The target is pseudo histidine-containing phosphotransfer protein 2, from a flowering plant.

Target sequence: MEYSNLRRQIIFMKKNLFDQGYLDEQFNQLEELQDESSPNFVEEVAALFFKDSSRLLTNIEQAIDKYPQDFYRLDSLVQQLKGSGSSIGALRMKNECSVFKVNCNDRNLEGCRRSLQKMKREHATLKQKLESYFQLLRQVGPRDYAVSSRK

Starting nanobody, numbered sequentially: AVQLQASGGGFVQPGGSLRLSCAASGFSFIIFSMGWFRQAPGKEREFVSAINLFRGTTYYADSVKGRFTISRDNSKNTVYLQMNSLRAEDTATYYCAAGNRAGSTEPSDYDYWGQGTQVTVSS

This is the structural model for those sequences.
Amino acid sequence: MEYSNLRRQIIFMKKNLFDQGYLDEQFNQLEELQDESSPNFVEEVAALFFKDSSRLLTNIEQAIDKYPQDFYRLDSLVQQLKGSGSSIGALRMKNECSVFKVNCNDRNLEGCRRSLQKMKREHATLKQKLESYFQLLRQVGPRDYAVSSRK
Amino acid sequence: AVQLQASGGGFVQPGGSLRLSCAASGFSFIIFSMGWFRQAPGKEREFVSAINLFRGTTYYADSVKGRFTISRDNSKNTVYLQMNSLRAEDTATYYCAAGNRAGSTEPSDYDYWGQGTQVTVSS
Repeated sequence: MEYSNLRRQIIFMKKNLFDQGYLDEQFNQLEELQDESSPNFVEEVAALFFKDSSRLLTNIEQAIDKYPQDFYRLDSLVQQLKGSGSSIGALRMKNECSVFKVNCNDRNLEGCRRSLQKMKREHATLKQKLESYFQLLRQVGPRDYAVSSRK
Repeated sequence: AVQLQASGGGFVQPGGSLRLSCAASGFSFIIFSMGWFRQAPGKEREFVSAINLFRGTTYYADSVKGRFTISRDNSKNTVYLQMNSLRAEDTATYYCAAGNRAGSTEPSDYDYWGQGTQVTVSS
């Protein structure tokens, strides 16, 4: 596959991820840490994020079912998810975590449930988009991995 | 629960040494930097030192450069601040902080803060 065509696709895909609010500038800082000694660093960090965030989403769902009046527990769990999203620049996820925290402060259980469903959708969407982005990056190889350091 | 546990403070004479430690626990995500800030009564919180946990790059306030050394423990998510040649003006509550950004001297770049440990330097 031609490198110039792949490089244009990578630049366009990354620009769309930022323009649509899926990623924030922390993702660029993450890419800046990747080098020859850690050639898959960004993808590895993203994989850890999705593993941990899936576990946290399950824990939040279980806590809503088991302890629906324990908003301190719910707030604590979503704060961990918000921190995890911050580590990779998952902006839509972070924003929805903030909405969940507002619902916790208001003791609004139905608001928490609605926010959880939105978080699950945003999580799945981001996972699909980043998997597509990393698949495209793998096709160009390590030398071209930092093809777009701009937004 | 996410926690930063700072310890190692105490009372010391001028010219003495102390070693602070900060242990991070309960994090389900990657922390990119950890640092120390301090606050004396009636004063603003000020930057002391920070370390980038991936590159090992260290940062120091001019007032402590050459006297303080920040380091990390690869196995425990723990950072240390070795404080040598302590002066009366080093008296403060020392706060450990952790952030999702790759190295910074700005408090606003640190999202998690410990409770603090007191350092008192007096004759």

All structures here are model-generated, and their binding effects are predicted rather than measured.

## Design 1

Q: The starting binder has no reliable pose from which to read contacts. What does F29I/I30L/R101E/Y112F do?

A: Predicted affinity decreases. The pose remains uncertain, so contacts cannot explain why.

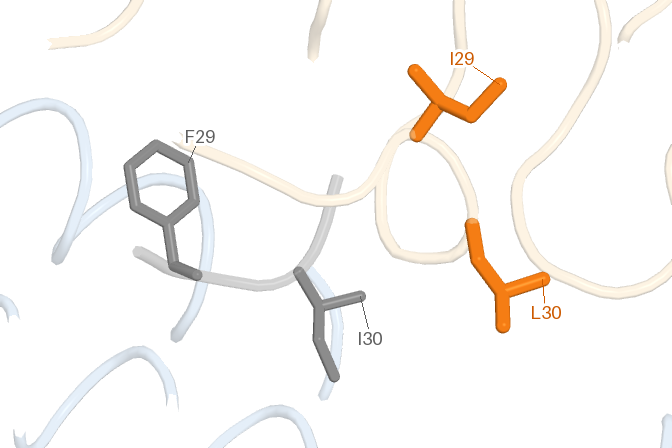
F29I/I30L, with the old binder overlaid on the new pose: old side chains are gray, new ones orange, and target residues, blue elsewhere, are too distant to draw. Dashes in these pictures mark polar contacts in a single prediction; the text goes by what most predictions agree on, which may be fewer bonds.

## Design 2

Q: From the same start, how does F29S/F32W/R101L/A102V fare?

A: Predicted affinity increases, making this the best design so far. In the pose that emerges, W32 lies against target L30, L33, F41, V45 and S87, hydrogen-bonding to the S87 backbone. S29 meets target S84, and L101 target Q26. V102 touches target Q29 and L33 while its backbone hydrogen-bonds to Q26. Covering hydrophobic surface probably helps, though no replacement is tested alone.

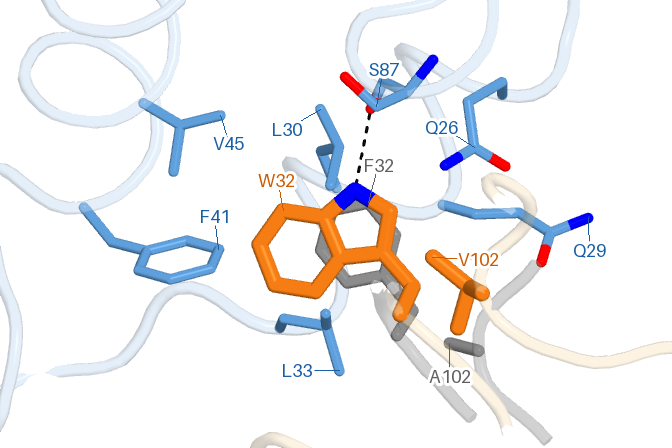
F32W/A102V with target Q26, L30, L33, F41 and S87.

## Design 3

Q: Binder W32 and F54 share target L33 and F41, while R55 forms a salt bridge with target D35. What follows from W32Y/F54W/R55Y?

A: By the model, binding is far less likely. No dependable pose remains, perhaps because the salt bridge is lost or the new rings fit poorly.

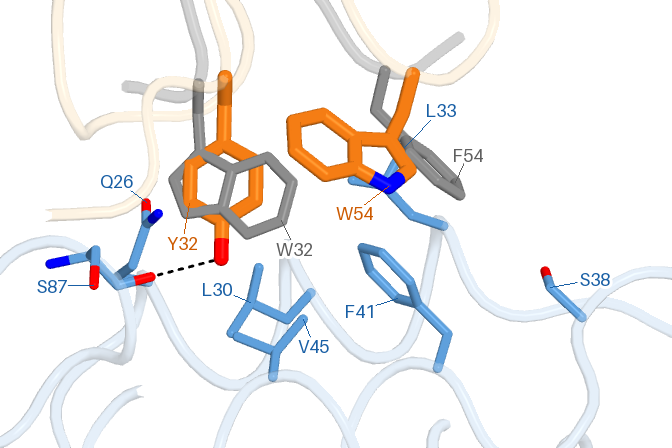
W32Y/F54W with target L30, L33, S38 and F41.

## Design 4

Q: Binder S28 hydrogen-bonds to target Q80, W32 covers the hydrophobic patch, S33 has no stable contact, and N52 grazes target L33. What about S28T/W32F/S33L/N52Q?

A: The model rates binding more likely, and all four replacements carry forward. T28 meets target R55, and I30 gains target V45. F32 keeps most of the patch without tryptophan's hydrogen bond, suggesting that bond is dispensable. Binder L33 and Q52 add no new contact, and the source of the gain is unclear.

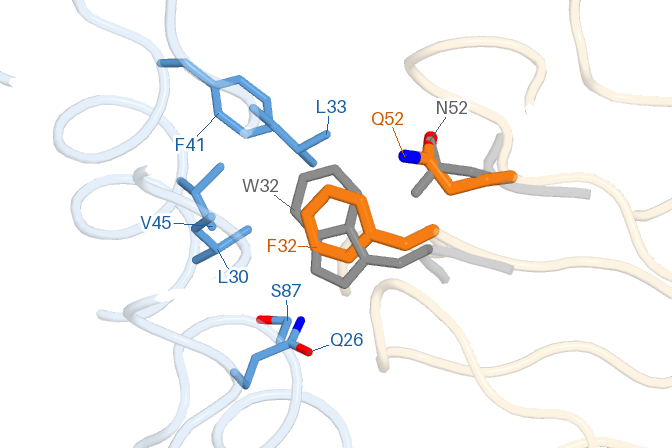
W32F/N52Q with target L30, L33, F41 and V45.

## Design 5

Q: Binder F54 rests on target L33 and F41, R55 pairs with target D35, and N100 fits against target G83, S86 and S87. How does F54V/R55D/N100D compare?

A: Predicted affinity decreases sharply, and the binder can no longer be reliably placed. D55 may repel target D35, and burying a charge at position 100 may be costly.

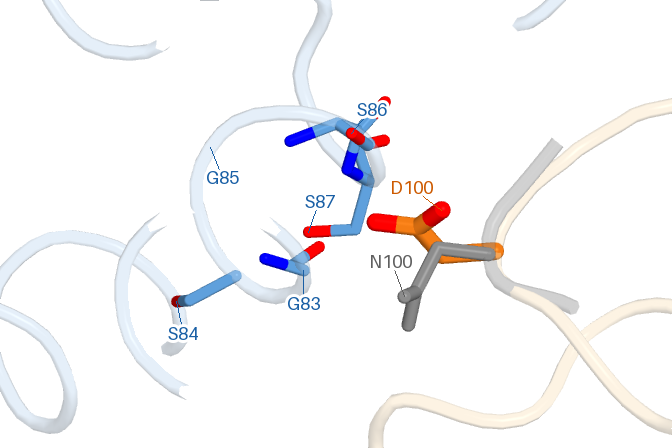
N100D overlaid on the earlier pose, beside target G83 to S87.

## Design 6

Q: Binder S29 touches target S84, I30 meets target V45 and L48, F54 covers target L33 and F41, and G103 skims target Q29. What does S29E/I30R/F54V/G103Y do?

A: There is a large decrease in predicted affinity. R30 forms a salt bridge with target D52 and V54 keeps its partners, but E29 leaves target S84, N100 loses target S86, and Y103 finds no lasting contact. These losses may outweigh the new charge pair.

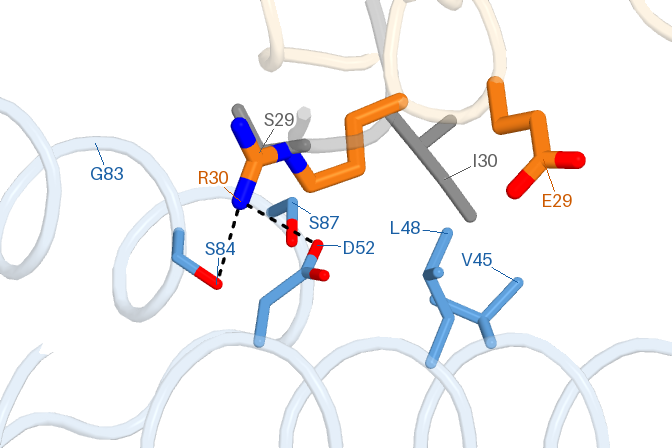
I30R/S29E with target V45, L48, D52 and S84.

## Design 7

Q: Binder F32 sits on the hydrophobic patch, R55 at target D35, and N100 along target G83, S86 and S87, while D111 brushes target Q79. What happens with F32L/R55G/N100Y/D111R?

A: This design is much less likely to bind, by the model, and its pose is uncertain. Losing a ring and a salt bridge, or crowding position 100, could be responsible.

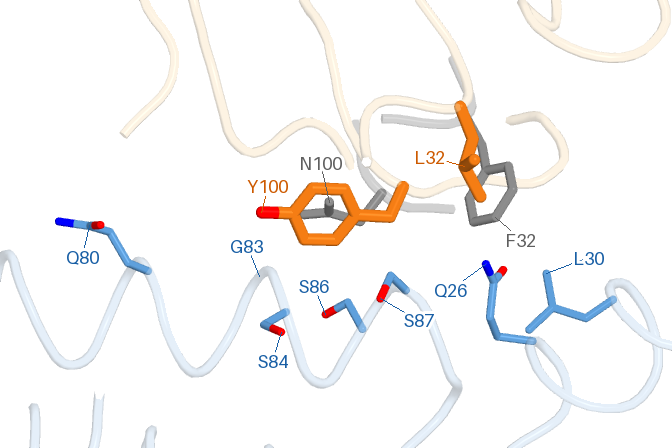
N100Y/F32L overlaid on the earlier pose, with target Q26, L30, G83 and S87.

## Design 8

Q: Binder S29 contacts target S84, F54 target L33 and F41, and N100 target G83, S86 and S87. How does S29F/F54R/N100Q fare?

A: Predicted affinity is about unchanged, so design 4 stays. F29 only grazes target D52. R54 keeps the packing and hydrogen-bonds to target S38, while Q100 loses target S86 but bonds to the G83 backbone. Gains and losses may cancel.

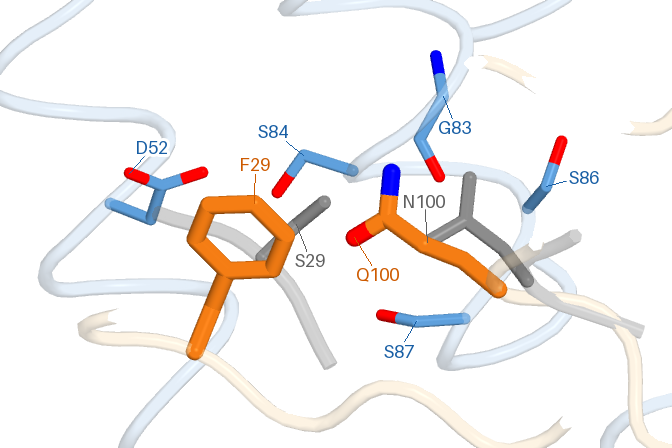
N100Q/S29F with target D52, G83, S84 and S86.

## Design 9

Q: Binder F54 lies on target L33 and F41, while P107 and S108 make no consistent contact. What does F54R/P107L/S108E do?

A: Predicted affinity increases, and this becomes the best design so far. R54 retains both partners and hydrogen-bonds to target S38. F32 gains target L33, while I30 loses target L48. Arginine's long stem and polar tip plausibly suit the edge of a hydrophobic patch, though L107 and E108, still without steady contacts, may contribute indirectly.

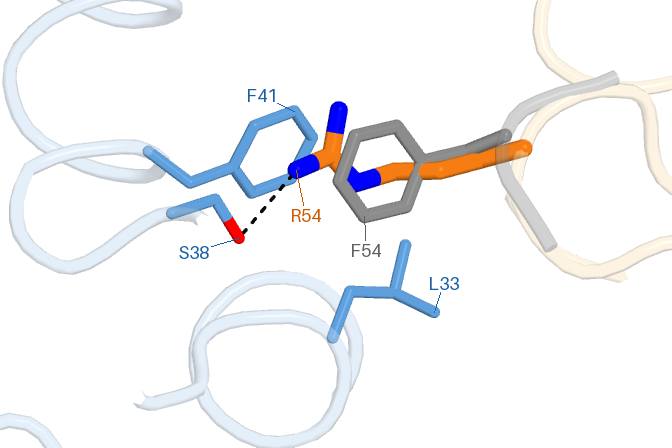
F54R with target L33, S38 and F41.

## Design 10

Q: Binder F32 now covers target L30, L33 and F41, N100 touches target G83, S86 and S87, and D111 skims target Q79. What about F32L/N100E/D111E?

A: The model finds binding far less likely. E111 reaches target G83, but L32 only brushes the patch, and E100 loses target G83 and S86. Leucine probably cannot match the ring's broad surface.

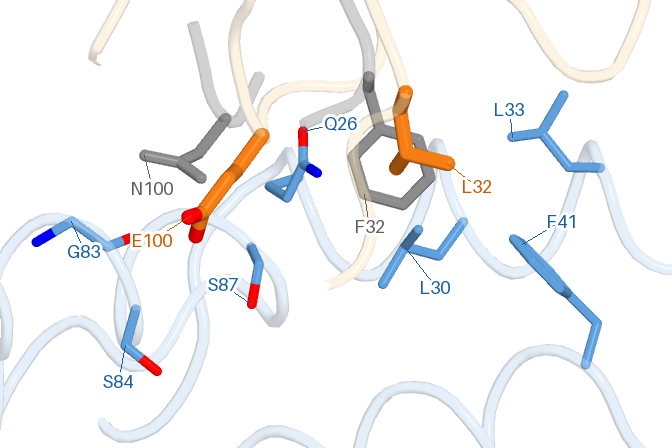
N100E/F32L with target L30, F41, G83 and S87.

## Design 11

Q: Binder S29 meets target S84 and N100 its neighbors, while Q52 and G103 graze target L33 and Q29, respectively. How does S29F/Q52N/N100Q/G103I compare?

A: Predicted affinity decreases steeply. F29 and N52 have no stable partners, and I103 adds little. Q100 again trades target S86 for a hydrogen bond to G83. Several small packing losses may add up.

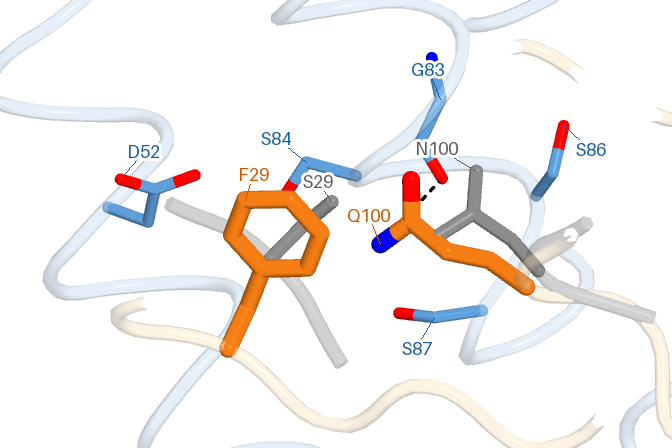
N100Q/S29F with target D52, G83, S84 and S86.

## Design 12

Q: S29G/L33S/Q52N/N100Q alters the same contacts at binder positions 29, 52 and 100, plus binder L33, which has no steady partner. What results?

A: Binding becomes much less likely in the model. G29, S33 and N52 make no lasting contact, and Q100 misses target S86. F32 gains target V45 and S87, apparently without compensating.

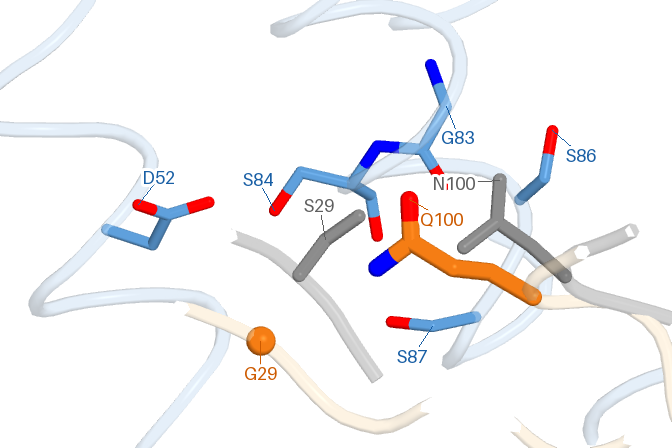
N100Q/S29G with target G83, S84, S86 and S87.

## Design 13

Q: Binder Q52 grazes target L33, N100 meets target G83, S86 and S87, and G103 skims target Q29. What does Q52N/N100Q/G103I do with S29 retained?

A: Predicted affinity decreases greatly. I103 settles against target Q29, but Q100 loses target S86 and S29 slips off target S84. Designs 11 to 13 share Q52N/N100Q, making that pair suspect, although N100Q also appears in the neutral design 8.

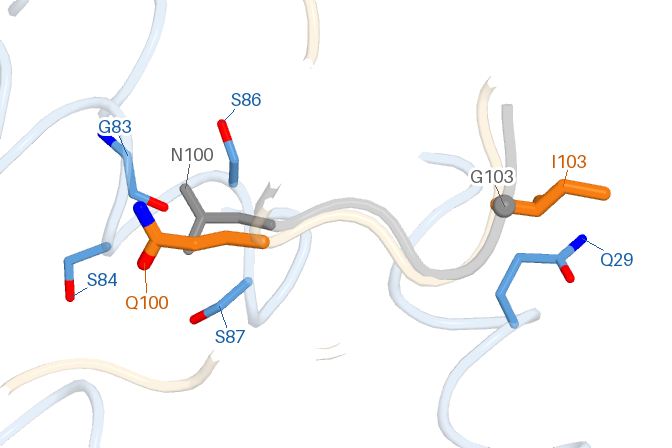
N100Q/G103I with target Q29, G83, S84 and S86.

## Design 14

Q: Binder S29 touches target S84, I30 target V45, and V102 target Q26, Q29 and L33, while Y112 brushes target G83. How does S29N/I30R/V102I/Y112F fare?

A: By the model, it is far less likely to bind. N29 moves to target L48, R30 forms a salt bridge with target D52, and I102 adds target L30. F112 loses contact, and F32 loses target L33. The contacts give no clear explanation, though stripping water from R30 may be costly here and in design 6.

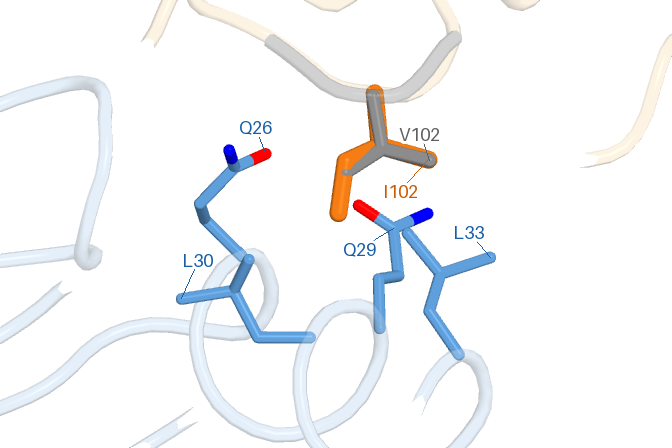
V102I with target Q26, Q29, L30 and L33.

## Design 15

Q: Binder T28 grazes target D52 and R55, R54 engages target L33, S38 and F41, and L107 and E108 lack stable partners. What follows from T28S/R54Y/L107P/E108S?

A: A large decrease in predicted affinity follows. S28 regains its hydrogen bond to target Q80, but Y54 keeps only target F41. This suggests R54 matters, although the three reversions may share responsibility.

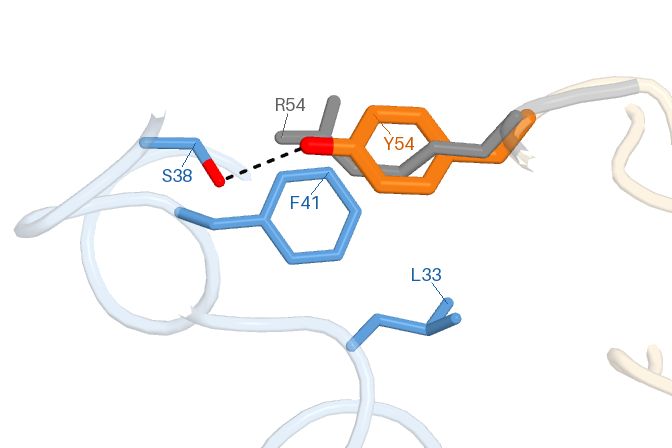
R54Y with target L33, S38 and F41.

## Design 16

Q: Binder F32 and V102 both meet target L33, T28 skims target D52 and R55, and D111 brushes target Q79. What does T28Q/F32W/V102L/D111L do?

A: Predicted affinity decreases sharply. The pose shifts: W32 bonds to the target S87 backbone, but neither it nor L102 holds target L33. Binder R55 loses its bonds to target D35 and the L33 backbone. The two larger side chains together may displace the binder.

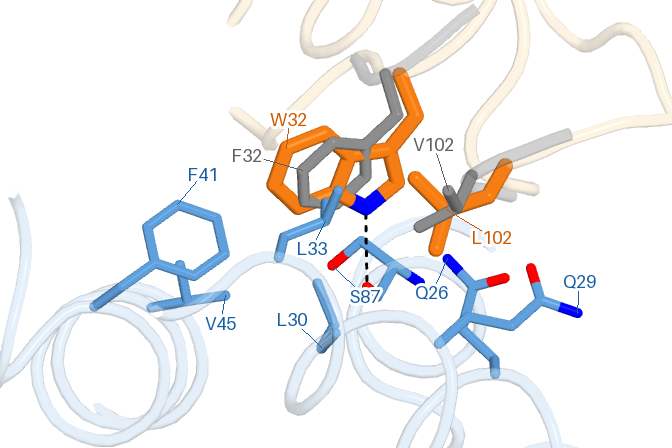
F32W/V102L with target Q26, L30, L33, F41 and S87.

## What the predictions favor

Design 9 is the overall best. It carries S28T/F29S/S33L/N52Q/F54R/R101L/A102V/P107L/S108E, with far higher predicted affinity than the start and a moderately confident interface.

Final sequence: AVQLQASGGGFVQPGGSLRLSCAASGFTSIIFLMGWFRQAPGKEREFVSAIQLRRGTTYYADSVKGRFTISRDNSKNTVYLQMNSLRAEDTATYYCAAGNLVGSTELEDYDYWGQGTQVTVSS

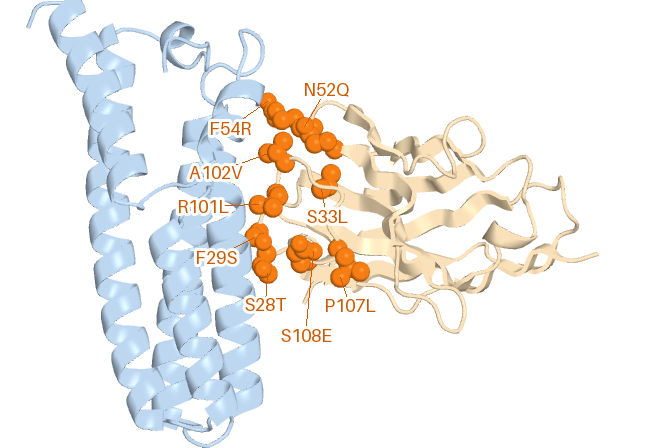
The final complex, with target pale blue, binder pale orange, and side chains that differ from the start as orange spheres.

The predictions favor a hydrophobic center with polar edges. In CDR1, that means aromatic F32 on target L30, L33 and F41, nonpolar I30 on target V45, and small S29 beside target S84. In CDR2, two arginines lie against target L33, with R54 hydrogen-bonding to target S38 and R55 pairing with target D35. In CDR3, compact, neutral N100 fits target G83, S86 and S87, while nonpolar L101 and V102 cover target Q26, which also hydrogen-bonds to the binder backbone at 100 and 102.

The predictions disfavor designs that remove R55, put leucine at 32 or arginine at 30, place an acid or a ring at 100, or combine Q52N with N100Q. Each warning rests on replacements made in groups. Overall, preserving the existing packing appears more valuable than adding a salt bridge or hydrogen bond at its expense.